# Side-chain swaps in a minibinder against a MepB family protein

The target was a MepB family protein from Rhodococcus sp. KBS0724.

Target sequence: MSSSLPMNADGCTWSTPIPEPEGTVYRRAKTTPTKLGQFVTLWQRSDAGPIRPFDVSDGVELFVVEVYNEEQLGHFIFPVDALVRRGVVSTDFAGGKRAIRVYPPWVTPTSAQALKTQSWQLEFFRPTLCN

Starting binder: QKLTKAEREFLMELMEMEGGDFGSLYRKYGNMTLKEIRKALSKSEREELYAVFQMFRDANEDPDDPLNKKVAAIFKELLGQ

Predicted starting complex, target first:
Amino acid sequence: MSSSLPMNADGCTWSTPIPEPEGTVYRRAKTTPTKLGQFVTLWQRSDAGPIRPFDVSDGVELFVVEVYNEEQLGHFIFPVDALVRRGVVSTDFAGGKRAIRVYPPWVTPTSAQALKTQSWQLEFFRPTLCN
Amino acid sequence: QKLTKAEREFLMELMEMEGGDFGSLYRKYGNMTLKEIRKALSKSEREELYAVFQMFRDANEDPDDPLNKKVAAIFKELLGQ
């Protein structure tokens, strides 16, 4: 999985290979009534107790975020390197984010910040294919 | 001052995303002013609220969004900041 492309060409399964248990974090995003897009937590509990972002040293290679509305289903398949570049996954425990908002293609954000975020996220979006 | 309905619903939503029991906090504190809640919060409740605040800031990056400003002010009052 970690070395596989995210797209399944067969057309009868969801658009990515089944995630491997090691090196993959799976999250289902949540709809929030006050904001566009969906909310997803991306944190771990530190040894001292406070939550922290995922760090490169955690060994995660892929972050799979399931997204949906009443009619559509899909996944963002984020390689760790993409999330490091966007400041989501921390390096040497510096920076990172404990939660993010994701913007599937069926959402039309209105703020400049959200549009920029959607723009890079959509490179990693994969629709769910039929079954 | 008491939380508005919209403020309460938004805070409940955020706390449920963390997996915390904000519904329990809301039922316990929902008719109190922010200053009364701040005084009544336990250490573990304050730590939970702080974690929710961190997630809020990380996921709600537009500094010009009036809702972001309002919610941030609520968290600052609850946490004594």
């Amino acid at each position: 999985m970690s070395s596989s492309l995210p797209m399944n060409a067969d057309g009868c399964t969801w658009s990515t290979p089944i995630p491997e248990p090691e090196g993959t974090v799976y999250r289902r995003a949540k709809t929030t009534p006050t904001k566009l897009g969906q909310f997803v937590t991306l944190w771990q509990r530190s040894d001292a107790g406070p939550i922290r972002p995922f760090d490169v040293s955690d060994g995660v290679e892929l972050f799979v975020v399931e997204v949906y509305n009443e009619e559509q289903l899909g996944h963002f398949i984020f390689p760790v390197d993409a999330l490091v570049r966007r400041g989501v996954v921390s390096t040497d425990f510096a920076g990172g984010k404990r939660a993010i908002r994701v913007y599937p293609p069926w959402v039309t954000p209105t703020s400049a910040q959200a549009l920029k975020t959607q723009s890079w996220q959509l490179e990693f979006f994969r629709p769910t294919l039929c079954n | 001052q008491k939380l508005t309905k919209a403020e309460r619903e938004f805070l409940m939503e955020l706390m449920e995303m963390e997996g915390g029991d904000f519904g329990s906090l809301y039922r316990k504190y929902g008719n109190m002013t922010l200053k009364e809640i701040r005084k009544a919060l336990s250490k573990s409740e304050r730590e939970e609220l702080y974690a929710v605040f961190q997630m809020f800031r990380d996921a709600n990056e537009d500094p010009d969004d009036p809702l972001n400003k309002k919610v941030a002010a609520i968290f600052k009052e609850l946490l004594g900041q």

All structures and binding outcomes described here were predicted by computation, and none was measured.

## Round 1: Glu18Ile + Asp62Glu

The binder's Glu18, in helix 1, grazed the target's Trp43, while its loop residue Asp62 grazed Ser111 and Gln113. The variant came out ahead in the prediction and became the working design.

Ile18 still only brushed Trp43, but Glu62 formed a salt bridge with the target's Lys35. Next door, the binder's Glu61 traded a salt bridge to Lys97 for contacts with Tyr103 and Ser111. Glutamate's longer reach may have helped, though neither swap was tested alone.

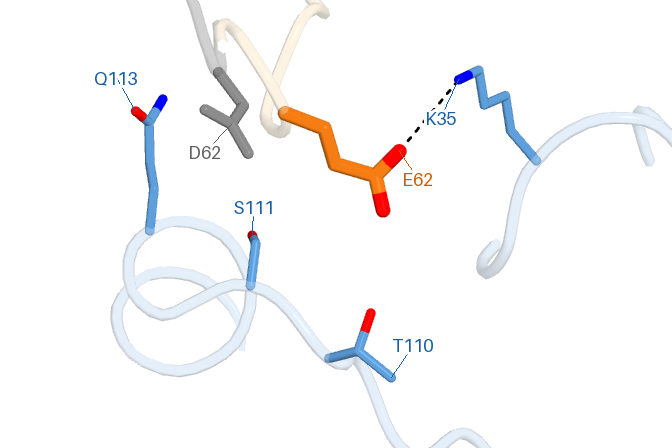
Asp62Glu near the target's Lys35, Ser111 and Gln113, with the old side chain gray, the new one orange and target residues blue. In every panel, a dashed line is a polar contact in that particular model; the discussion ignores those that don't recur across predictions.

## Round 2: Glu61Ser + Asp65Leu

The binder's Glu61 lay against the target's Tyr103, Ala114 and Thr117 and hydrogen-bonded to Ser111, Gln113 and Thr117. Asp65, in the same loop, paired with the target's Lys35. This design was predicted to bind far worse.

The binder docked differently, with Ser61 just reaching Arg45 and Leu65 making no lasting contact. Removing two acids probably deprived the loop of its polar anchors.

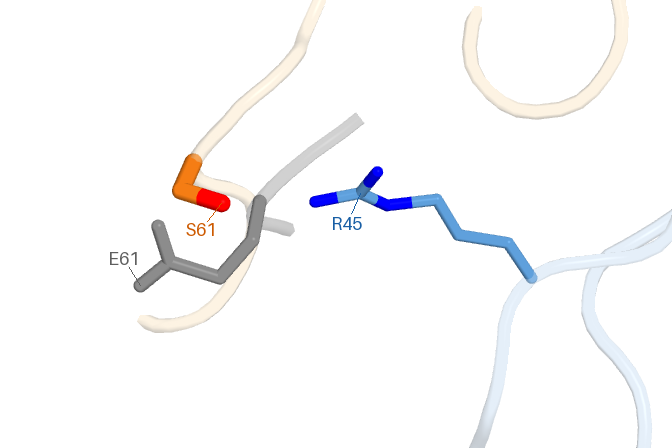
Glu61Ser beside the target's Arg45, with the old binder laid onto the new pose.

## Round 3: Phe10Lys + Pro63Asn

Phe10, in the binder's helix 1, rested on the target's Thr34 and Lys35, and loop residue Pro63 skimmed Gln113. The result was a far poorer predicted binder.

It could not be placed reliably on the target, so there were no contacts to interpret. A positive charge beside Lys35 or a floppier loop without proline could have been responsible.

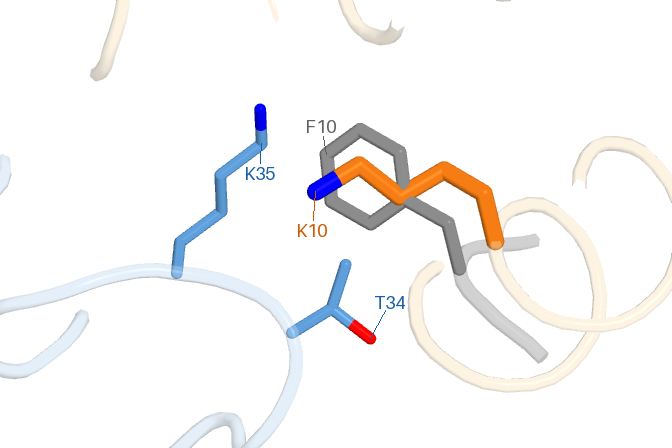
Phe10Lys near the target's Thr34 and Lys35, with the variant laid onto the earlier pose.

## Round 4: Ala59Gln + Glu61Phe

The binder's Ala59, in helix 4, nestled against the target's Phe39, Ala99 and Ile100, while Glu61 held its hydrogen bonds to Ser111, Gln113 and Thr117. The pair fell far behind in the prediction.

In a different pose, Gln59 hydrogen-bonded to Thr41 and Trp43, and Phe61 found no stable partner. Glutamine may have been too large for alanine's niche, and a phenyl ring could not replace glutamate's hydrogen bonds.

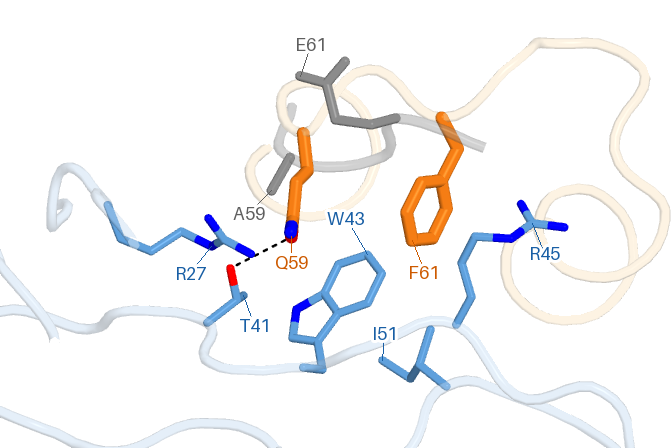
Ala59Gln + Glu61Phe near the target's Thr41, Trp43, Arg45 and Ile51, with the old binder laid onto the new pose.

## Round 5: Asn68Pro

Asn68, in the binder's helix 5, hydrogen-bonded to the target's Lys35. With proline there, the design was predicted to bind much worse.

Pro68 hardly reached Lys35, and the binder's Phe10 lost hold of Thr34 and Lys35. Proline lacks the amide hydrogen that helices rely on, so a disturbed backbone may have mattered more than the missing side-chain bond.

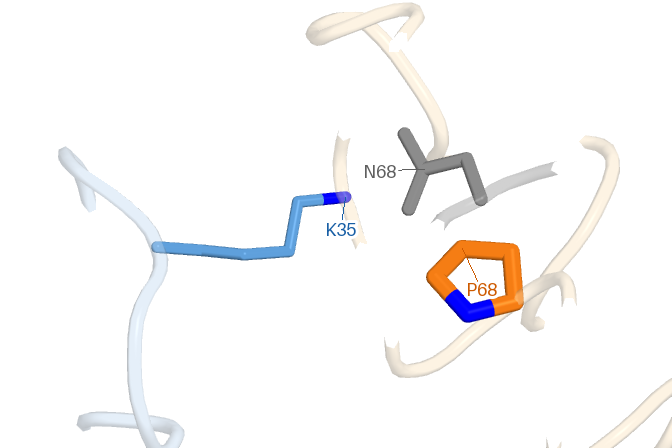
Asn68Pro beside the target's Lys35.

## Round 6: Ala51Asp + Asn68Asp

The binder's Ala51, in helix 4, touched the target's Ile51, and Asn68 had its hydrogen bond to Lys35. The variant came out about level in the prediction, and the working design stayed.

Asp51 kept the Ile51 contact and paired with Arg45, while Asp68 paired with Lys35. Surface salt bridges often gain little, because both charges must give up water, which may explain the tie.

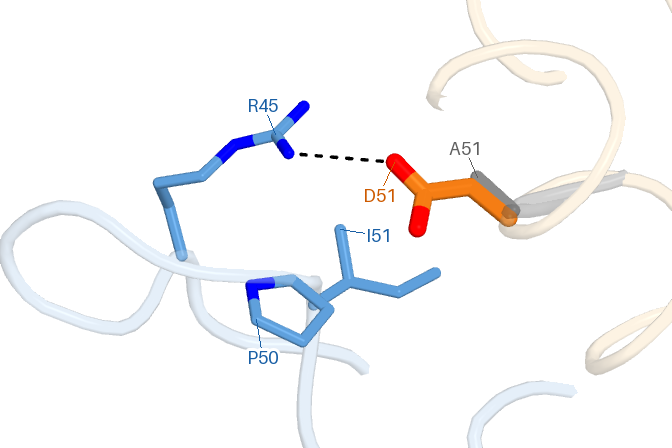
Ala51Asp near the target's Arg45, Pro50 and Ile51.

## Round 7: Ala59Gly + Asn68Gln

These swaps replaced the binder's Ala59, seated against the target's Phe39, Ala99 and Ile100, and Asn68, bonded to Lys35. They gave a poorer predicted binder.

The pose shifted: Gly59 made a backbone hydrogen bond to Arg101, Gln68 made no consistent contact, and the binder's Phe10 slid from Thr34 and Lys35 to Thr32. Losing alanine's methyl group plausibly loosened both the helix and its fit, though Gln68 may have contributed.

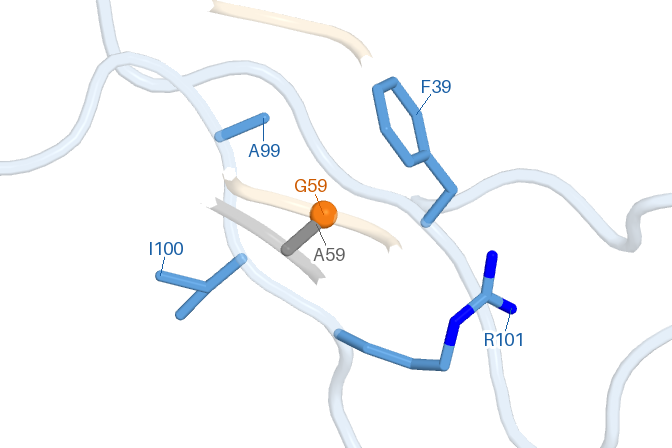
Ala59Gly near the target's Phe39, Ala99, Ile100 and Arg101.

## Round 8: Phe10Tyr

The binder's Phe10 leaned on the target's Thr34 and Lys35. Tyrosine here was predicted to bind better and was carried into the working design.

Tyr10 kept both contacts and added a hydrogen bond to the target's Arg101. The extra hydroxyl therefore probably explained the gain, which came even though the binder's Asn68 lost its bond to Lys35.

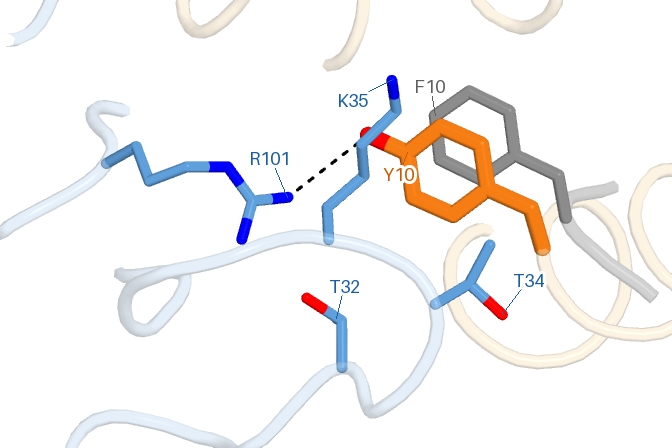
Phe10Tyr near the target's Thr32, Thr34, Lys35 and Arg101.

## Round 9: Glu48Asp + Ala51Met

In the binder's helix 4, Glu48 had no regular target partner, and Ala51 touched the target's Ile51. The combination came out ahead in the prediction, so both swaps joined the working design.

Asp48 stayed out of the interface, whereas Met51 reached both Trp43 and Ile51. A long, flexible, nonpolar side chain covering that hydrophobic patch was the likelier cause, although it was not tested separately.

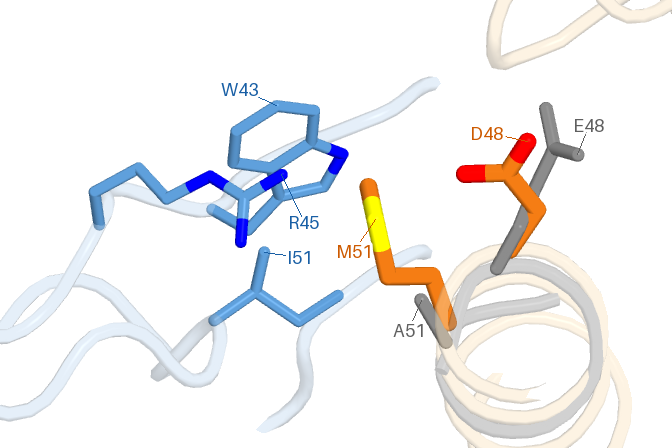
Glu48Asp + Ala51Met near the target's Trp43, Arg45 and Ile51.

## Round 10: Met51Asp + Gln54Leu

The binder's Met51 covered the target's Trp43 and Ile51, and Gln54, a helical turn away, lay along Arg98. Predicted binding was far worse.

No trustworthy pose emerged, leaving the cause uncertain. The swaps removed nonpolar cover from Trp43 and a polar neighbor from Arg98, and either loss could have mattered.

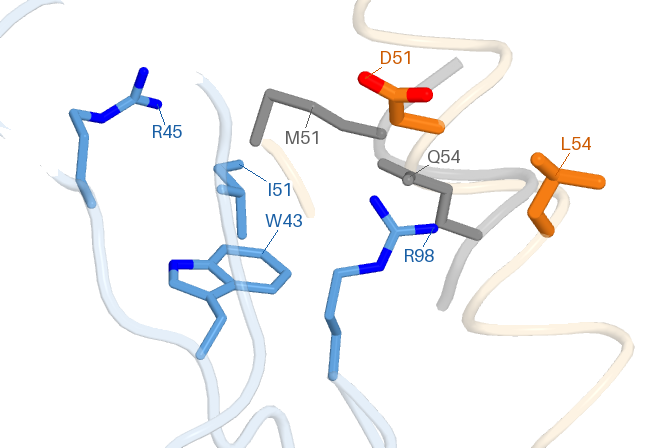
Met51Asp + Gln54Leu near the target's Trp43, Arg45, Ile51 and Arg98.

## Round 11: Glu13Ser + Tyr26Lys

Glu13, in the binder's helix 1, ran along the target's Thr32, Pro33 and Thr34, hydrogen-bonding to Thr34's side chain and backbone. Tyr26, in helix 2, had no lasting target contact. The variant landed far behind in the prediction.

Ser13 touched only Pro33, Lys26 found no partner, and the binder's Tyr10 lost Thr34 and Arg101. Serine seemed too short to hold this target loop, but Lys26 might also have unsettled the binder's fold.

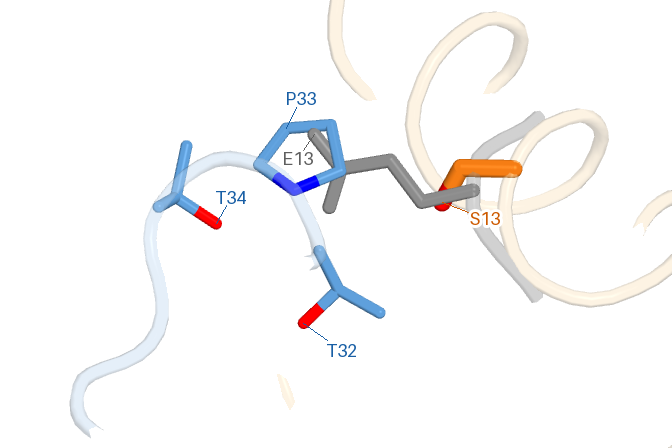
Glu13Ser near the target's Thr32, Pro33 and Thr34.

## Round 12: Tyr10Arg

The binder's Tyr10 sat against the target's Thr34 and Lys35 and hydrogen-bonded to Arg101. Arginine in its place made a poorer predicted binder.

Arg10 kept the Lys35 contact but lost Thr34 and brought its positive charge close to Arg101. Repulsion and the missing ring were likely reasons, consistent with the lysine variant in round 3.

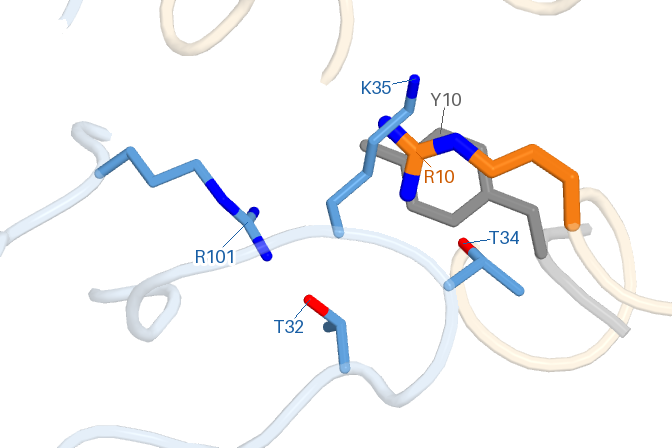
Tyr10Arg near the target's Thr32, Thr34, Lys35 and Arg101.

## Round 13: Met17Val + Met51Asp

Met17, in the binder's helix 1, contacted the target's Lys30 and Phe39, while Met51 spanned Trp43 and Ile51. This variant was predicted to bind worse.

Val17 reached only Phe39. Asp51 kept Ile51 and paired with Arg45 but gave up Trp43. As in round 6, the salt bridge brought no evident benefit, and shortening two methionines probably cost nonpolar contact.

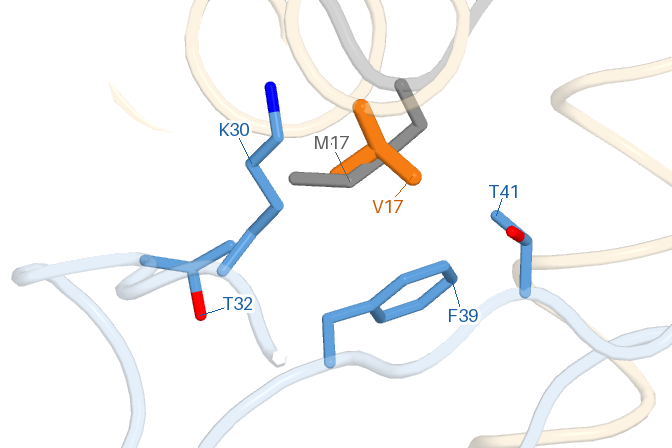
Met17Val near the target's Lys30, Thr32, Phe39 and Thr41.

## Round 14: Glu13Ser

Here the only residue replaced was the binder's Glu13, which lined the target's Thr32, Pro33 and Thr34 and bonded twice to Thr34. The design was a much poorer predicted binder.

Ser13 touched Thr32 and Pro33 but made neither hydrogen bond, and the binder's Tyr10 again lost Thr34 and Arg101. This swap alone could thus account for round 11, and Glu13 apparently helped hold Tyr10 in position.

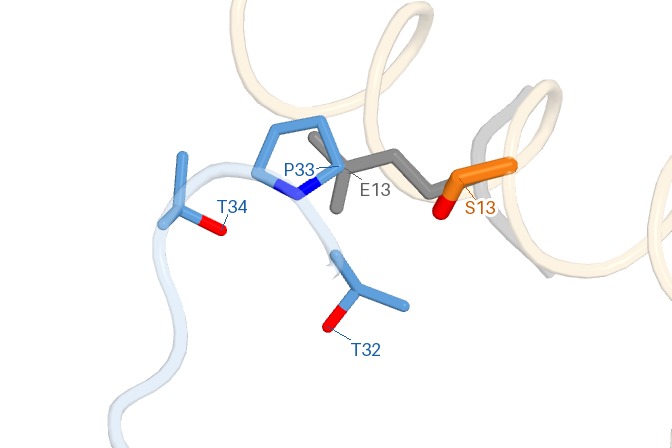
Glu13Ser alone, beside the target's Thr32, Pro33 and Thr34.

## Round 15: Glu47Arg

Glu47, in the binder's helix 4, made no consistent contact with the target. Reversing its charge left predicted binding essentially unchanged, and the swap was not kept.

Arg47 also stayed clear of the target, which probably explained why its charge mattered so little.

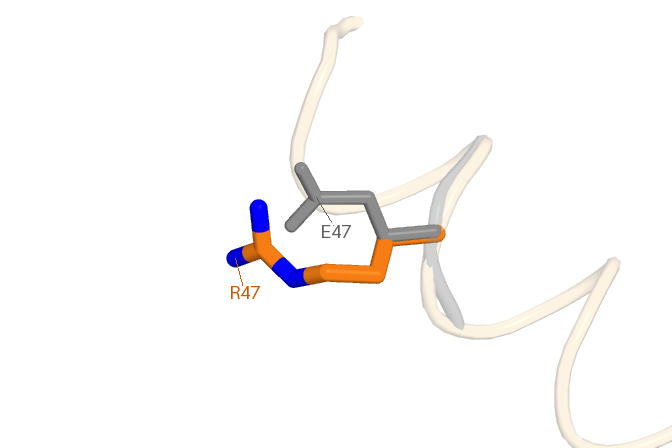
Glu47Arg, with no target residue close enough to be drawn.

## Round 16: Gly19Met + Met51Asp

The binder's Gly19 sat in a loop with no steady partner, and Met51 lay over the target's Trp43 and Ile51. Together the swaps came out far behind in the prediction.

Met19 remained off the target, Asp51 again exchanged Trp43 for Arg45, and the binder's Met55 lost Phe39. The contacts did not fully explain so large a drop. The loop may have needed a backbone shape that glycine adopts most easily.

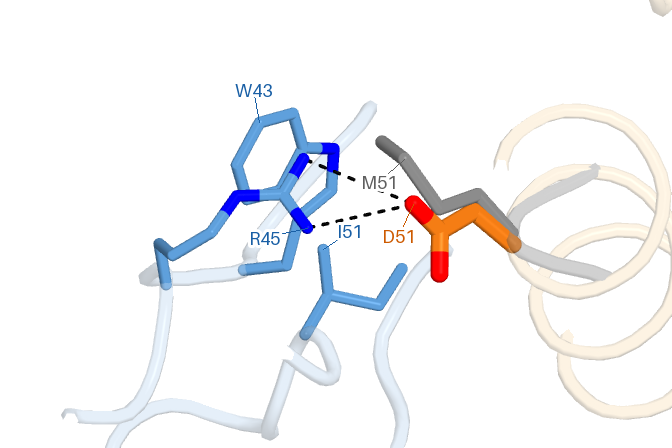
Met51Asp near the target's Trp43, Arg45 and Ile51.

## Round 17: Tyr10Ser + Met17Phe

The binder's Tyr10 engaged the target's Thr34, Lys35 and Arg101, and Met17 engaged Lys30 and Phe39. The prediction had this variant binding far worse.

Phe17 added contacts with Thr32 and Thr41, but Ser10 only grazed Thr34 and Lys35. The binder's Glu62, Asp65 and Leu67 all lost Lys35. The ring at position 10 may have organized that cluster, though the bulkier Phe17 could also have displaced it.

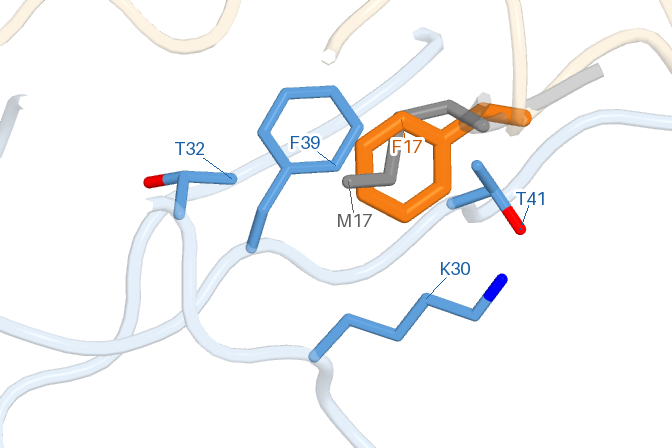
Met17Phe near the target's Lys30, Thr32, Phe39 and Thr41.

## Round 18: Glu13Leu

The binder's Glu13 followed the target's loop from Thr32 to Thr34, with two hydrogen bonds to Thr34. Leucine there gave a far poorer predicted binder.

Leu13 settled against Lys30 and Thr32, and the binder's Tyr10 lost Thr34. Since both small, polar serine and bulky, nonpolar leucine fell short, the position seemed to need length and hydrogen bonding together.

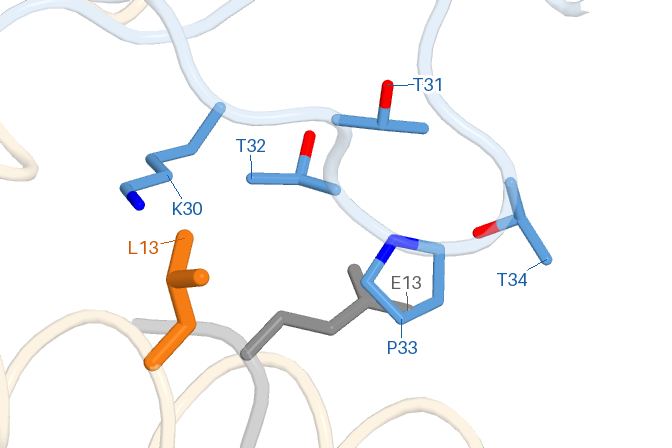
Glu13Leu near the target's Lys30, Thr32, Pro33 and Thr34.

## The final design and what the target wants

The best design came from round 9 and carried Phe10Tyr + Glu18Ile + Glu48Asp + Ala51Met + Asp62Glu. It was predicted to bind far better than the starting binder, with a confidently modelled interface.

Final binder: QKLTKAEREYLMELMEMIGGDFGSLYRKYGNMTLKEIRKALSKSEREDLYMVFQMFRDANEEPDDPLNKKVAAIFKELLGQ

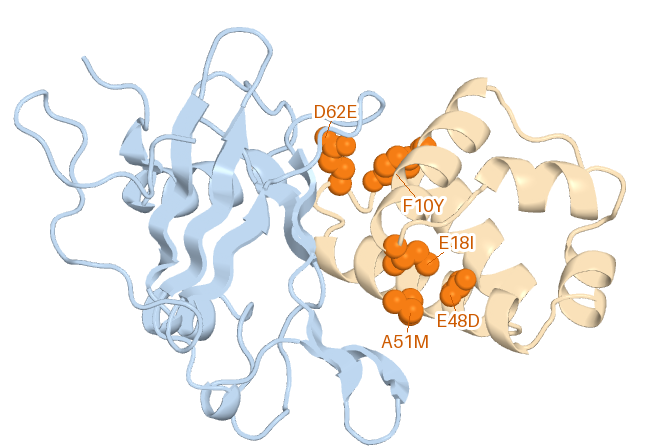
The final complex, with the target pale blue, the binder pale orange and side chains that differ from the start as orange spheres.

Along the target's loop from Thr32 to Lys35, the predictions favored an aromatic ring at binder position 10, preferably tyrosine to reach Arg101, and glutamate at 13 to bond with Thr34. These preferences had the firmest support, coming from single swaps.

Over the target's Phe39, Trp43 and Ile51, they favored nonpolar cover, with methionines at binder positions 17 and 51 and a small alanine at 59. In the binder's loop they favored acids: Glu61 toward the target's Gln113 and Thr117, and Glu62 and Asp65 toward Lys35. This evidence came from paired swaps. The binder's Leu14 and Met55 also lay on Phe39, and its Asp58 paired with Arg98, but these were never varied.

The predictions argued against a positive charge at binder position 10, serine or leucine at 13, and proline at 68. Less directly, they disfavored removing the loop's acids, resizing Ala59, replacing Gly19, or giving up Met51's contact with the target's Trp43 for a salt bridge to Arg45.